Engineer: The target is a DUF1353 domain-containing protein from Opitutaceae: MTAEPQIRYNRLAGYKYRLAAGVRIPVPEFPRTLEIHHKYFRLMRGTLSIKEGYCWDGASGPTIDTPSAVAASLPHDVLYQAIRAGLIPPTFRDNADRVLYRVARERGMPWWRALYFFVAVRIAGGKCVRPRPSEPSETILVA

The starting design is a 93-residue minibinder: EDDDDPDFSDEELDIIFSLLSRHTDLLWSFMAILAELEDQNAPPDDPDDPDDPNGGGGGEPRWDAAFDKKFPKAMKKMIKRLFRLARREERRA

Where does it sit?

Analyst: Mostly along the target's helices from R98 to I123, where Y101, W111, W112, L115, Y116 and V119 form a hydrophobic surface edged by arginines. A long binder loop also reaches the target around I64 to S68. Nothing here is measured; structures and binding effects alike are computed predictions.

Engineer: Take the starting design as the reference, to be replaced whenever a mutant beats it. Does the binder mutation M75I hurt or help binding?

Analyst: Neither, by prediction. In the binder's third helix, M75 rests against target W111. Isoleucine keeps that hydrophobic contact and also reaches target W112, but the mutant rates about the same and is not kept.

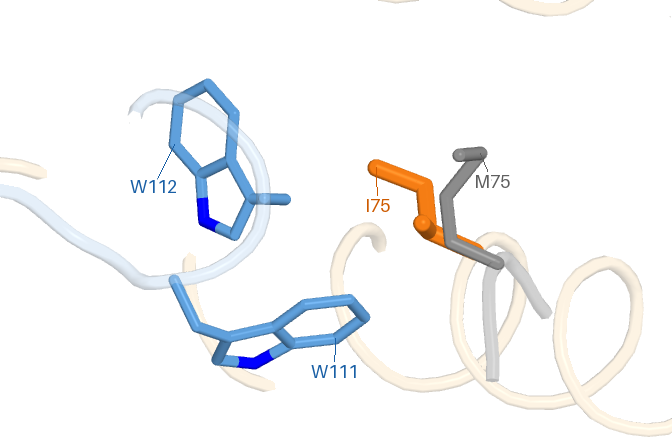
M75I beside target W111 and W112, with the old side chain gray, the new one orange and target residues blue. Throughout, dashed lines are the polar contacts of just the one model drawn; the discussion ignores those that don't recur across predictions.

Engineer: Does F17Y/A35M cost us anything in binding?

Analyst: No cost; predicted binding holds. In the first helix, tyrosine keeps the contact F17 has with target R122 and adds I123. In the second, A35 only grazes target Y116, while methionine reaches target P62. The added contacts bring no clear benefit, so the reference stays.

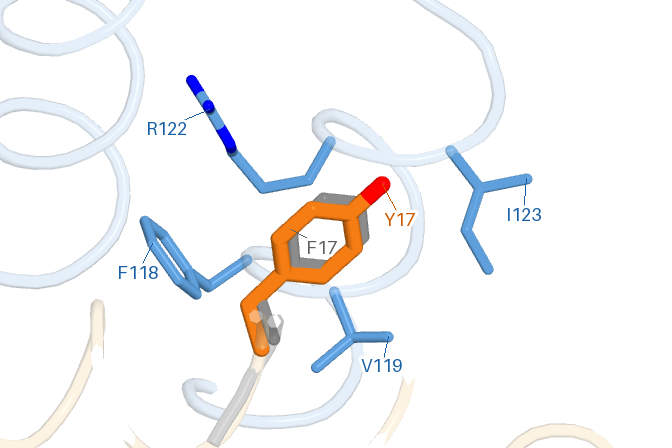
F17Y with target F118, V119, R122 and I123.

Engineer: In what direction, if any, would P72S move binding?

Analyst: It is expected to stay put. P72, in the third helix, lies against target W111 and W112. Serine gives up W112 but hydrogen-bonds to W111. Meanwhile, binder F71 meets target W112 and binder I79 leaves target L115. These exchanges may cancel out, and the reference is unchanged.

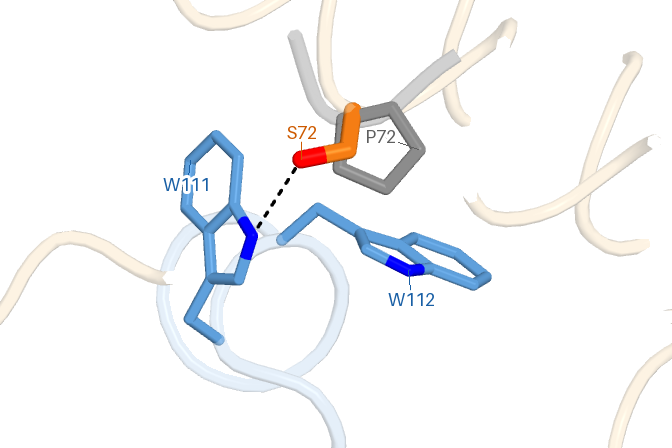
P72S beside target W111 and W112.

Engineer: How does L13D/D14E affect how favourable binding is?

Analyst: Predicted favourability drops sharply, and the pair is discarded. In the reference's first helix, L13 nestles against target Y101 and F118, and D14 forms a salt bridge with target R98. The mutant cannot be placed reliably, so its contacts are unknown. Burying a carboxylate against aromatic rings is a plausible cause, though neither mutation is seen alone.

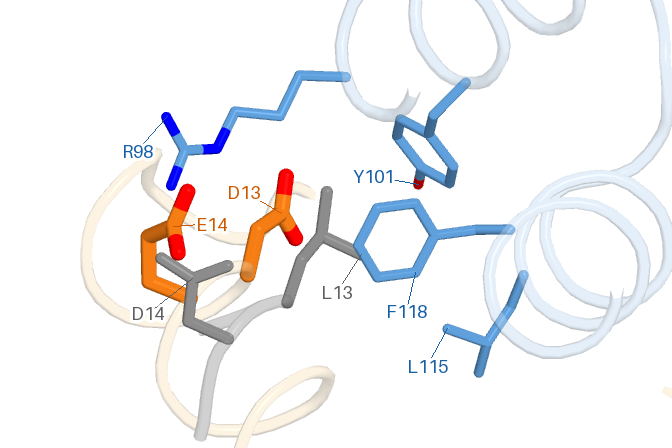
L13D/D14E laid onto the reference pose, with target R98, Y101, L115 and F118.

Engineer: Does binding survive F71M/P72S intact?

Analyst: Yes, and it is predicted to improve, making this the new reference. F71 in the third helix has no consistent target contact, whereas methionine settles against target W112. S72 again hydrogen-bonds to target W111. Since P72S alone changes little, M71 appears to make the difference, at least alongside serine. Its flexible chain may fit the tryptophan better than a rigid ring does.

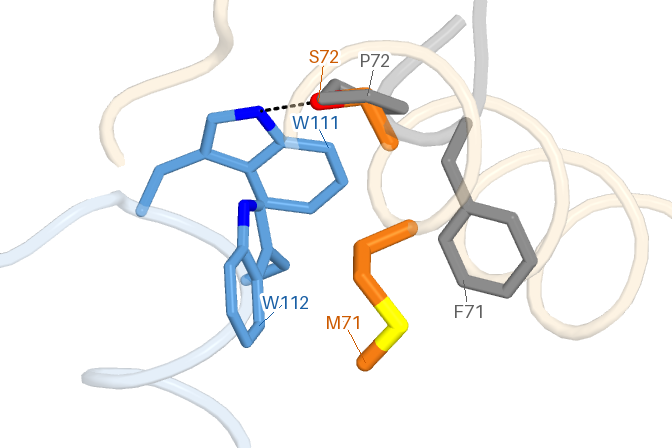
F71M/P72S with target W111 and W112.

Engineer: How does E60L/M75H alter the interaction?

Analyst: The modelled interaction is greatly diminished, so neither mutation is kept. E60, in the binder's long loop, hydrogen-bonds to target T66 and S68, while M75 now touches target W111, W112 and L115. Leucine's side chain cannot make those bonds, and histidine brings polarity into a hydrophobic patch. Either could matter, but no trustworthy structure of the mutant complex emerges to show which.

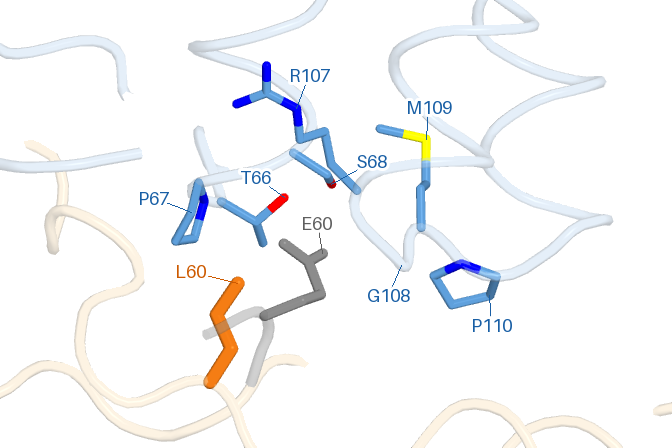
E60L laid onto the reference pose, near target T66, P67, S68 and G108.

Engineer: Does L34I hurt or help?

Analyst: Neither, in the prediction. L34 in the second helix contacts target Y116 in this reference, and isoleucine does the same. Moving the branch point finds no new partner, and leucine stays.

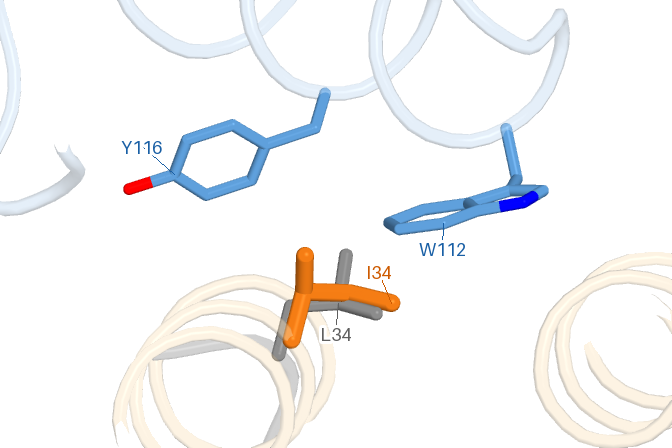
L34I with target W112 and Y116.

Engineer: Is there a binding cost to L13M?

Analyst: None is predicted. Methionine keeps target Y101 but loses F118. Nearby, binder F17 picks up target R98, Y101 and F118, while binder F8 lets go of Y101. The contacts seem to be redistributed without net gain, and the mutation is not kept.

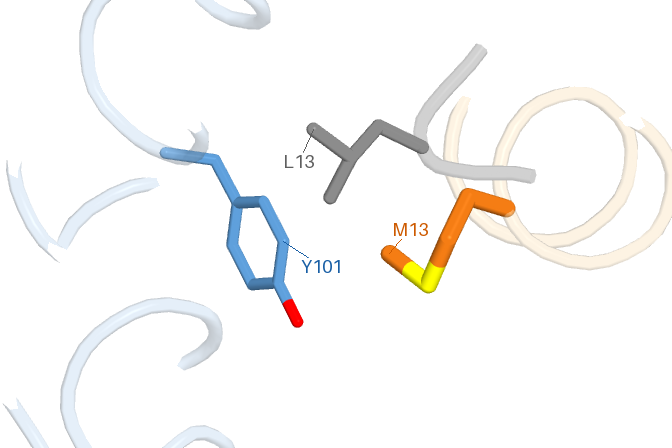
L13M beside target Y101, with the old binder laid onto the new pose.

Engineer: Which way, if any, does D7K/E60A move binding?

Analyst: Neither way; computed binding stays about level, and the reference stands. D7, in the binder's opening loop, has a salt bridge to target R105 and a hydrogen bond to target Y101. Lysine holds neither, and A60 loses the bonds to target T66 and S68. Such polar contacts may be worth little because water can replace them. That also casts suspicion on the histidine in E60L/M75H, without clearing the leucine.

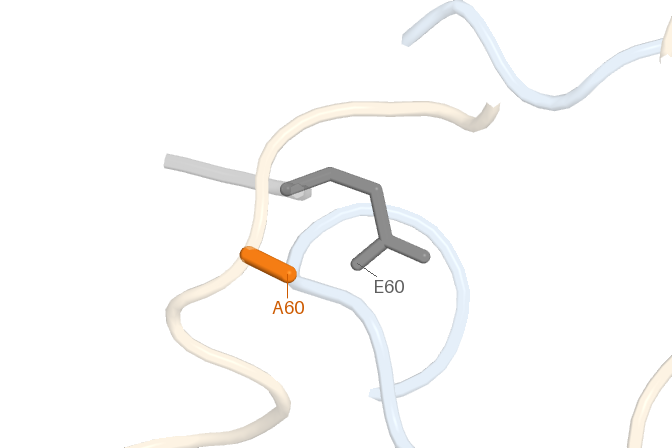
E60A, with the old binder laid onto the new pose and no target residue close enough to draw.

Engineer: What does L34F do to the favourability of binding?

Analyst: It goes up in the prediction, and this mutant becomes the reference. Where leucine touches only target Y116, phenylalanine spans Y116 and W112. The gain belongs to this mutation alone, plausibly because the ring covers more hydrophobic surface across those aromatic side chains.

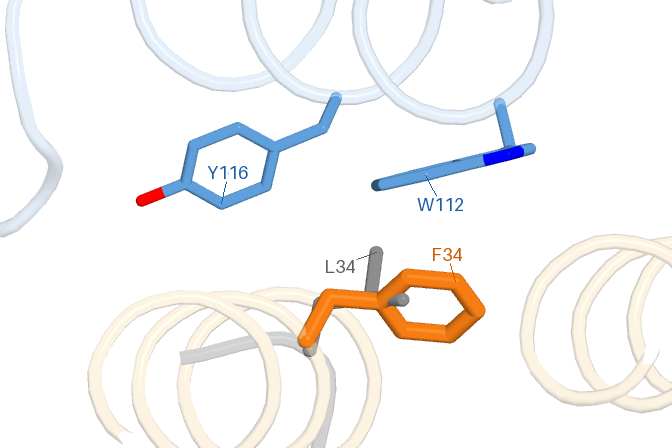
L34F with target W112 and Y116.

Engineer: Does binding come through D68N intact?

Analyst: Yes, intact as modelled, though no better, so D68 stays. This third-helix residue hydrogen-bonds to target W112 as either aspartate or asparagine. Both can accept a hydrogen bond, which suggests the negative charge is dispensable.

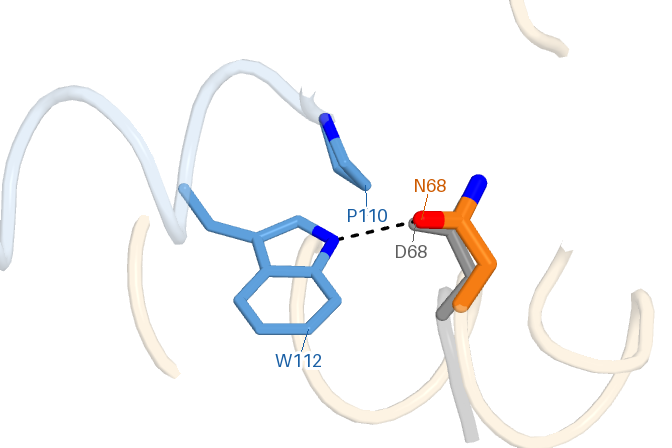
D68N near target P110 and W112.

Engineer: Tell me how E60S alters the interaction.

Analyst: It leaves the predicted interaction essentially unaltered. The short serine makes no lasting target contact, giving up glutamate's hydrogen bonds to target T66 and S68. As with alanine, those bonds look expendable. The reference keeps E60.

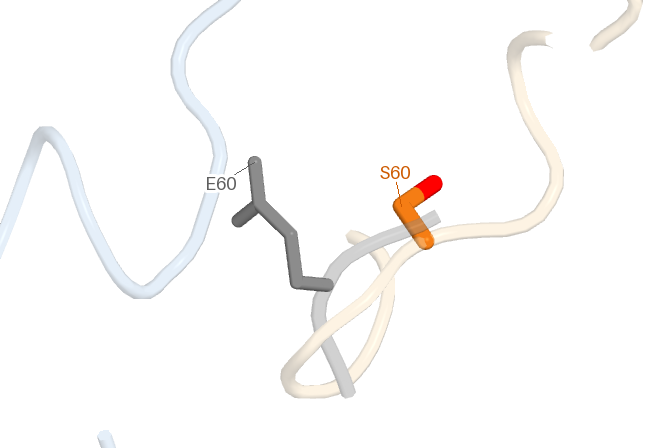
E60S, with the old binder laid onto the new pose and no target residue near enough to show.

Engineer: Does F34V/M75I hurt or help binding?

Analyst: It helps, according to the prediction, and both mutations enter the reference. V34 touches target W112 and Y116 just as phenylalanine does, and I75 touches target W111 and W112 just as methionine does, so the contacts don't explain the gain. M75I alone is neutral in the starting design, but that is a different background, and neither mutation can take sole credit. Position 34 evidently need not be aromatic.

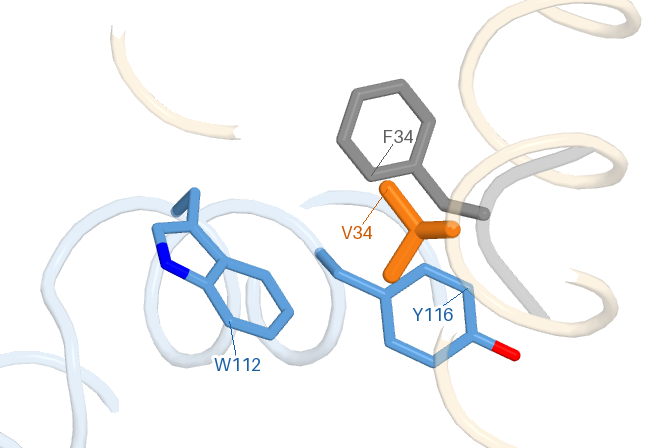
F34V with target W112 and Y116.

Engineer: Does W63K/M71F cost us anything?

Analyst: Yes, a great deal of predicted binding is lost, and the pair is dropped. W63, in the binder's long loop, lies against target P110, W112 and R113, and M71 against W112. Neither replacement keeps a stable contact. Uncovering W112 is a likely cause, and lysine may also be unwelcome near the positive R113, but the mutations' shares cannot be separated.

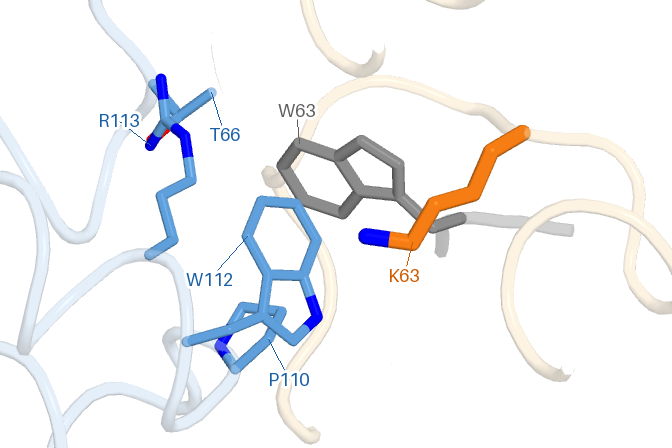
W63K with target T66, P110, W112 and R113.

Engineer: In what direction would P6Q/F17Y shift binding, if at all?

Analyst: No real shift is expected, so the reference holds. In the opening loop, glutamine keeps proline's contact with target W111 and its hydrogen bond to target R105, which uses the binder's backbone and so can survive a side-chain swap. Y17, like F17, lies against target V119 and R122.

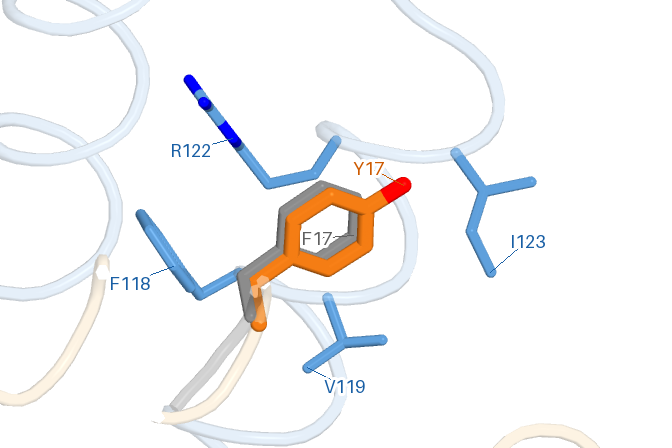
F17Y near target F118, V119, R122 and I123.

Engineer: How is the favourability of binding affected by M31Y/F67M?

Analyst: It goes down in the prediction, and neither mutation is kept. M31, in the second helix, fits among target Y116, V119, A120 and I123; tyrosine retains only Y116, perhaps being too bulky and rigid for the space. In the third helix, F67 touches target W112, and methionine loses that contact. Either loss, or both, could be responsible.

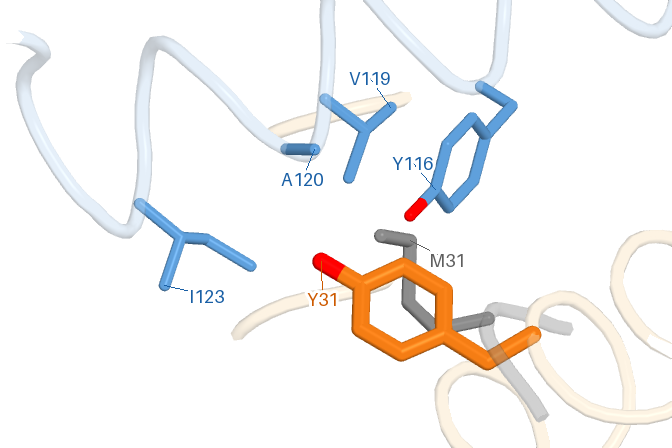
M31Y with target Y116, V119, A120 and I123.

Engineer: Does binding survive F17Y on its own?

Analyst: Yes, predicted binding is intact but not improved, so F17 stays. Either ring rests on target V119 and R122, and the added hydroxyl finds no new partner.

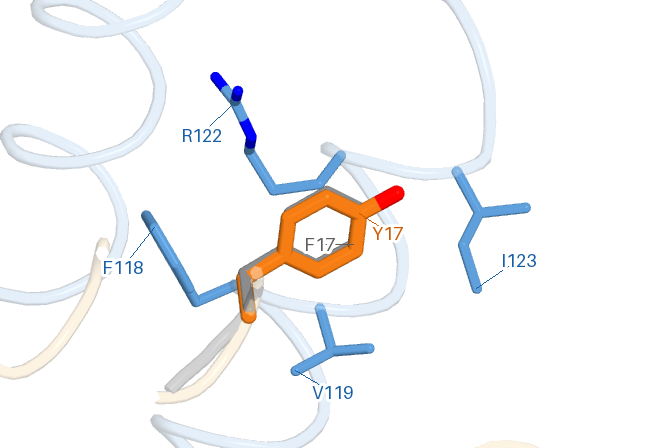
F17Y alongside target F118, V119, R122 and I123.

Engineer: Which design comes out best overall?

Analyst: The one carrying L34V/M71's parent change F71M, together with P72S and M75I, that is, L34V/F71M/P72S/M75I relative to the start. It is predicted to bind far better than the starting design, with a confidently modelled interface: EDDDDPDFSDEELDIIFSLLSRHTDLLWSFMAIVAELEDQNAPPDDPDDPDDPNGGGGGEPRWDAAFDKKMSKAIKKMIKRLFRLARREERRA

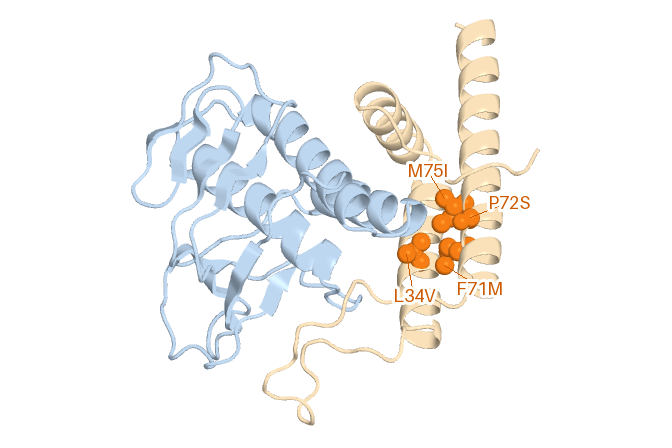
The whole final complex, with the target pale blue, the binder pale orange and side chains that differ from the start as orange spheres.

Engineer: So what does this target want from a binder?

Analyst: The predictions favour hydrophobic cover around target W111 and W112. Binder W63, F67 and a flexible M71 surround W112, while I75 touches both tryptophans. Small polar side chains at binder 68 and 72 supply hydrogen bonds to them. At binder 34, the favoured designs have a hydrophobic residue reaching both target W112 and Y116: phenylalanine or, better still, valine paired with I75. Farther along, they keep a pliable methionine at binder 31, leucine or methionine at 13 against target Y101, and either phenylalanine or tyrosine at 17.

The polar side-chain contacts of binder D7 and E60 appear to matter less, and extra contacts alone do not ensure a predicted gain. The changes to avoid are charge at binder 13 or 63, histidine at 75, tyrosine at 31, and replacements at 67 or 71 that let go of target W112. Each of those warnings comes from a paired mutation, so the individual blame remains an inference.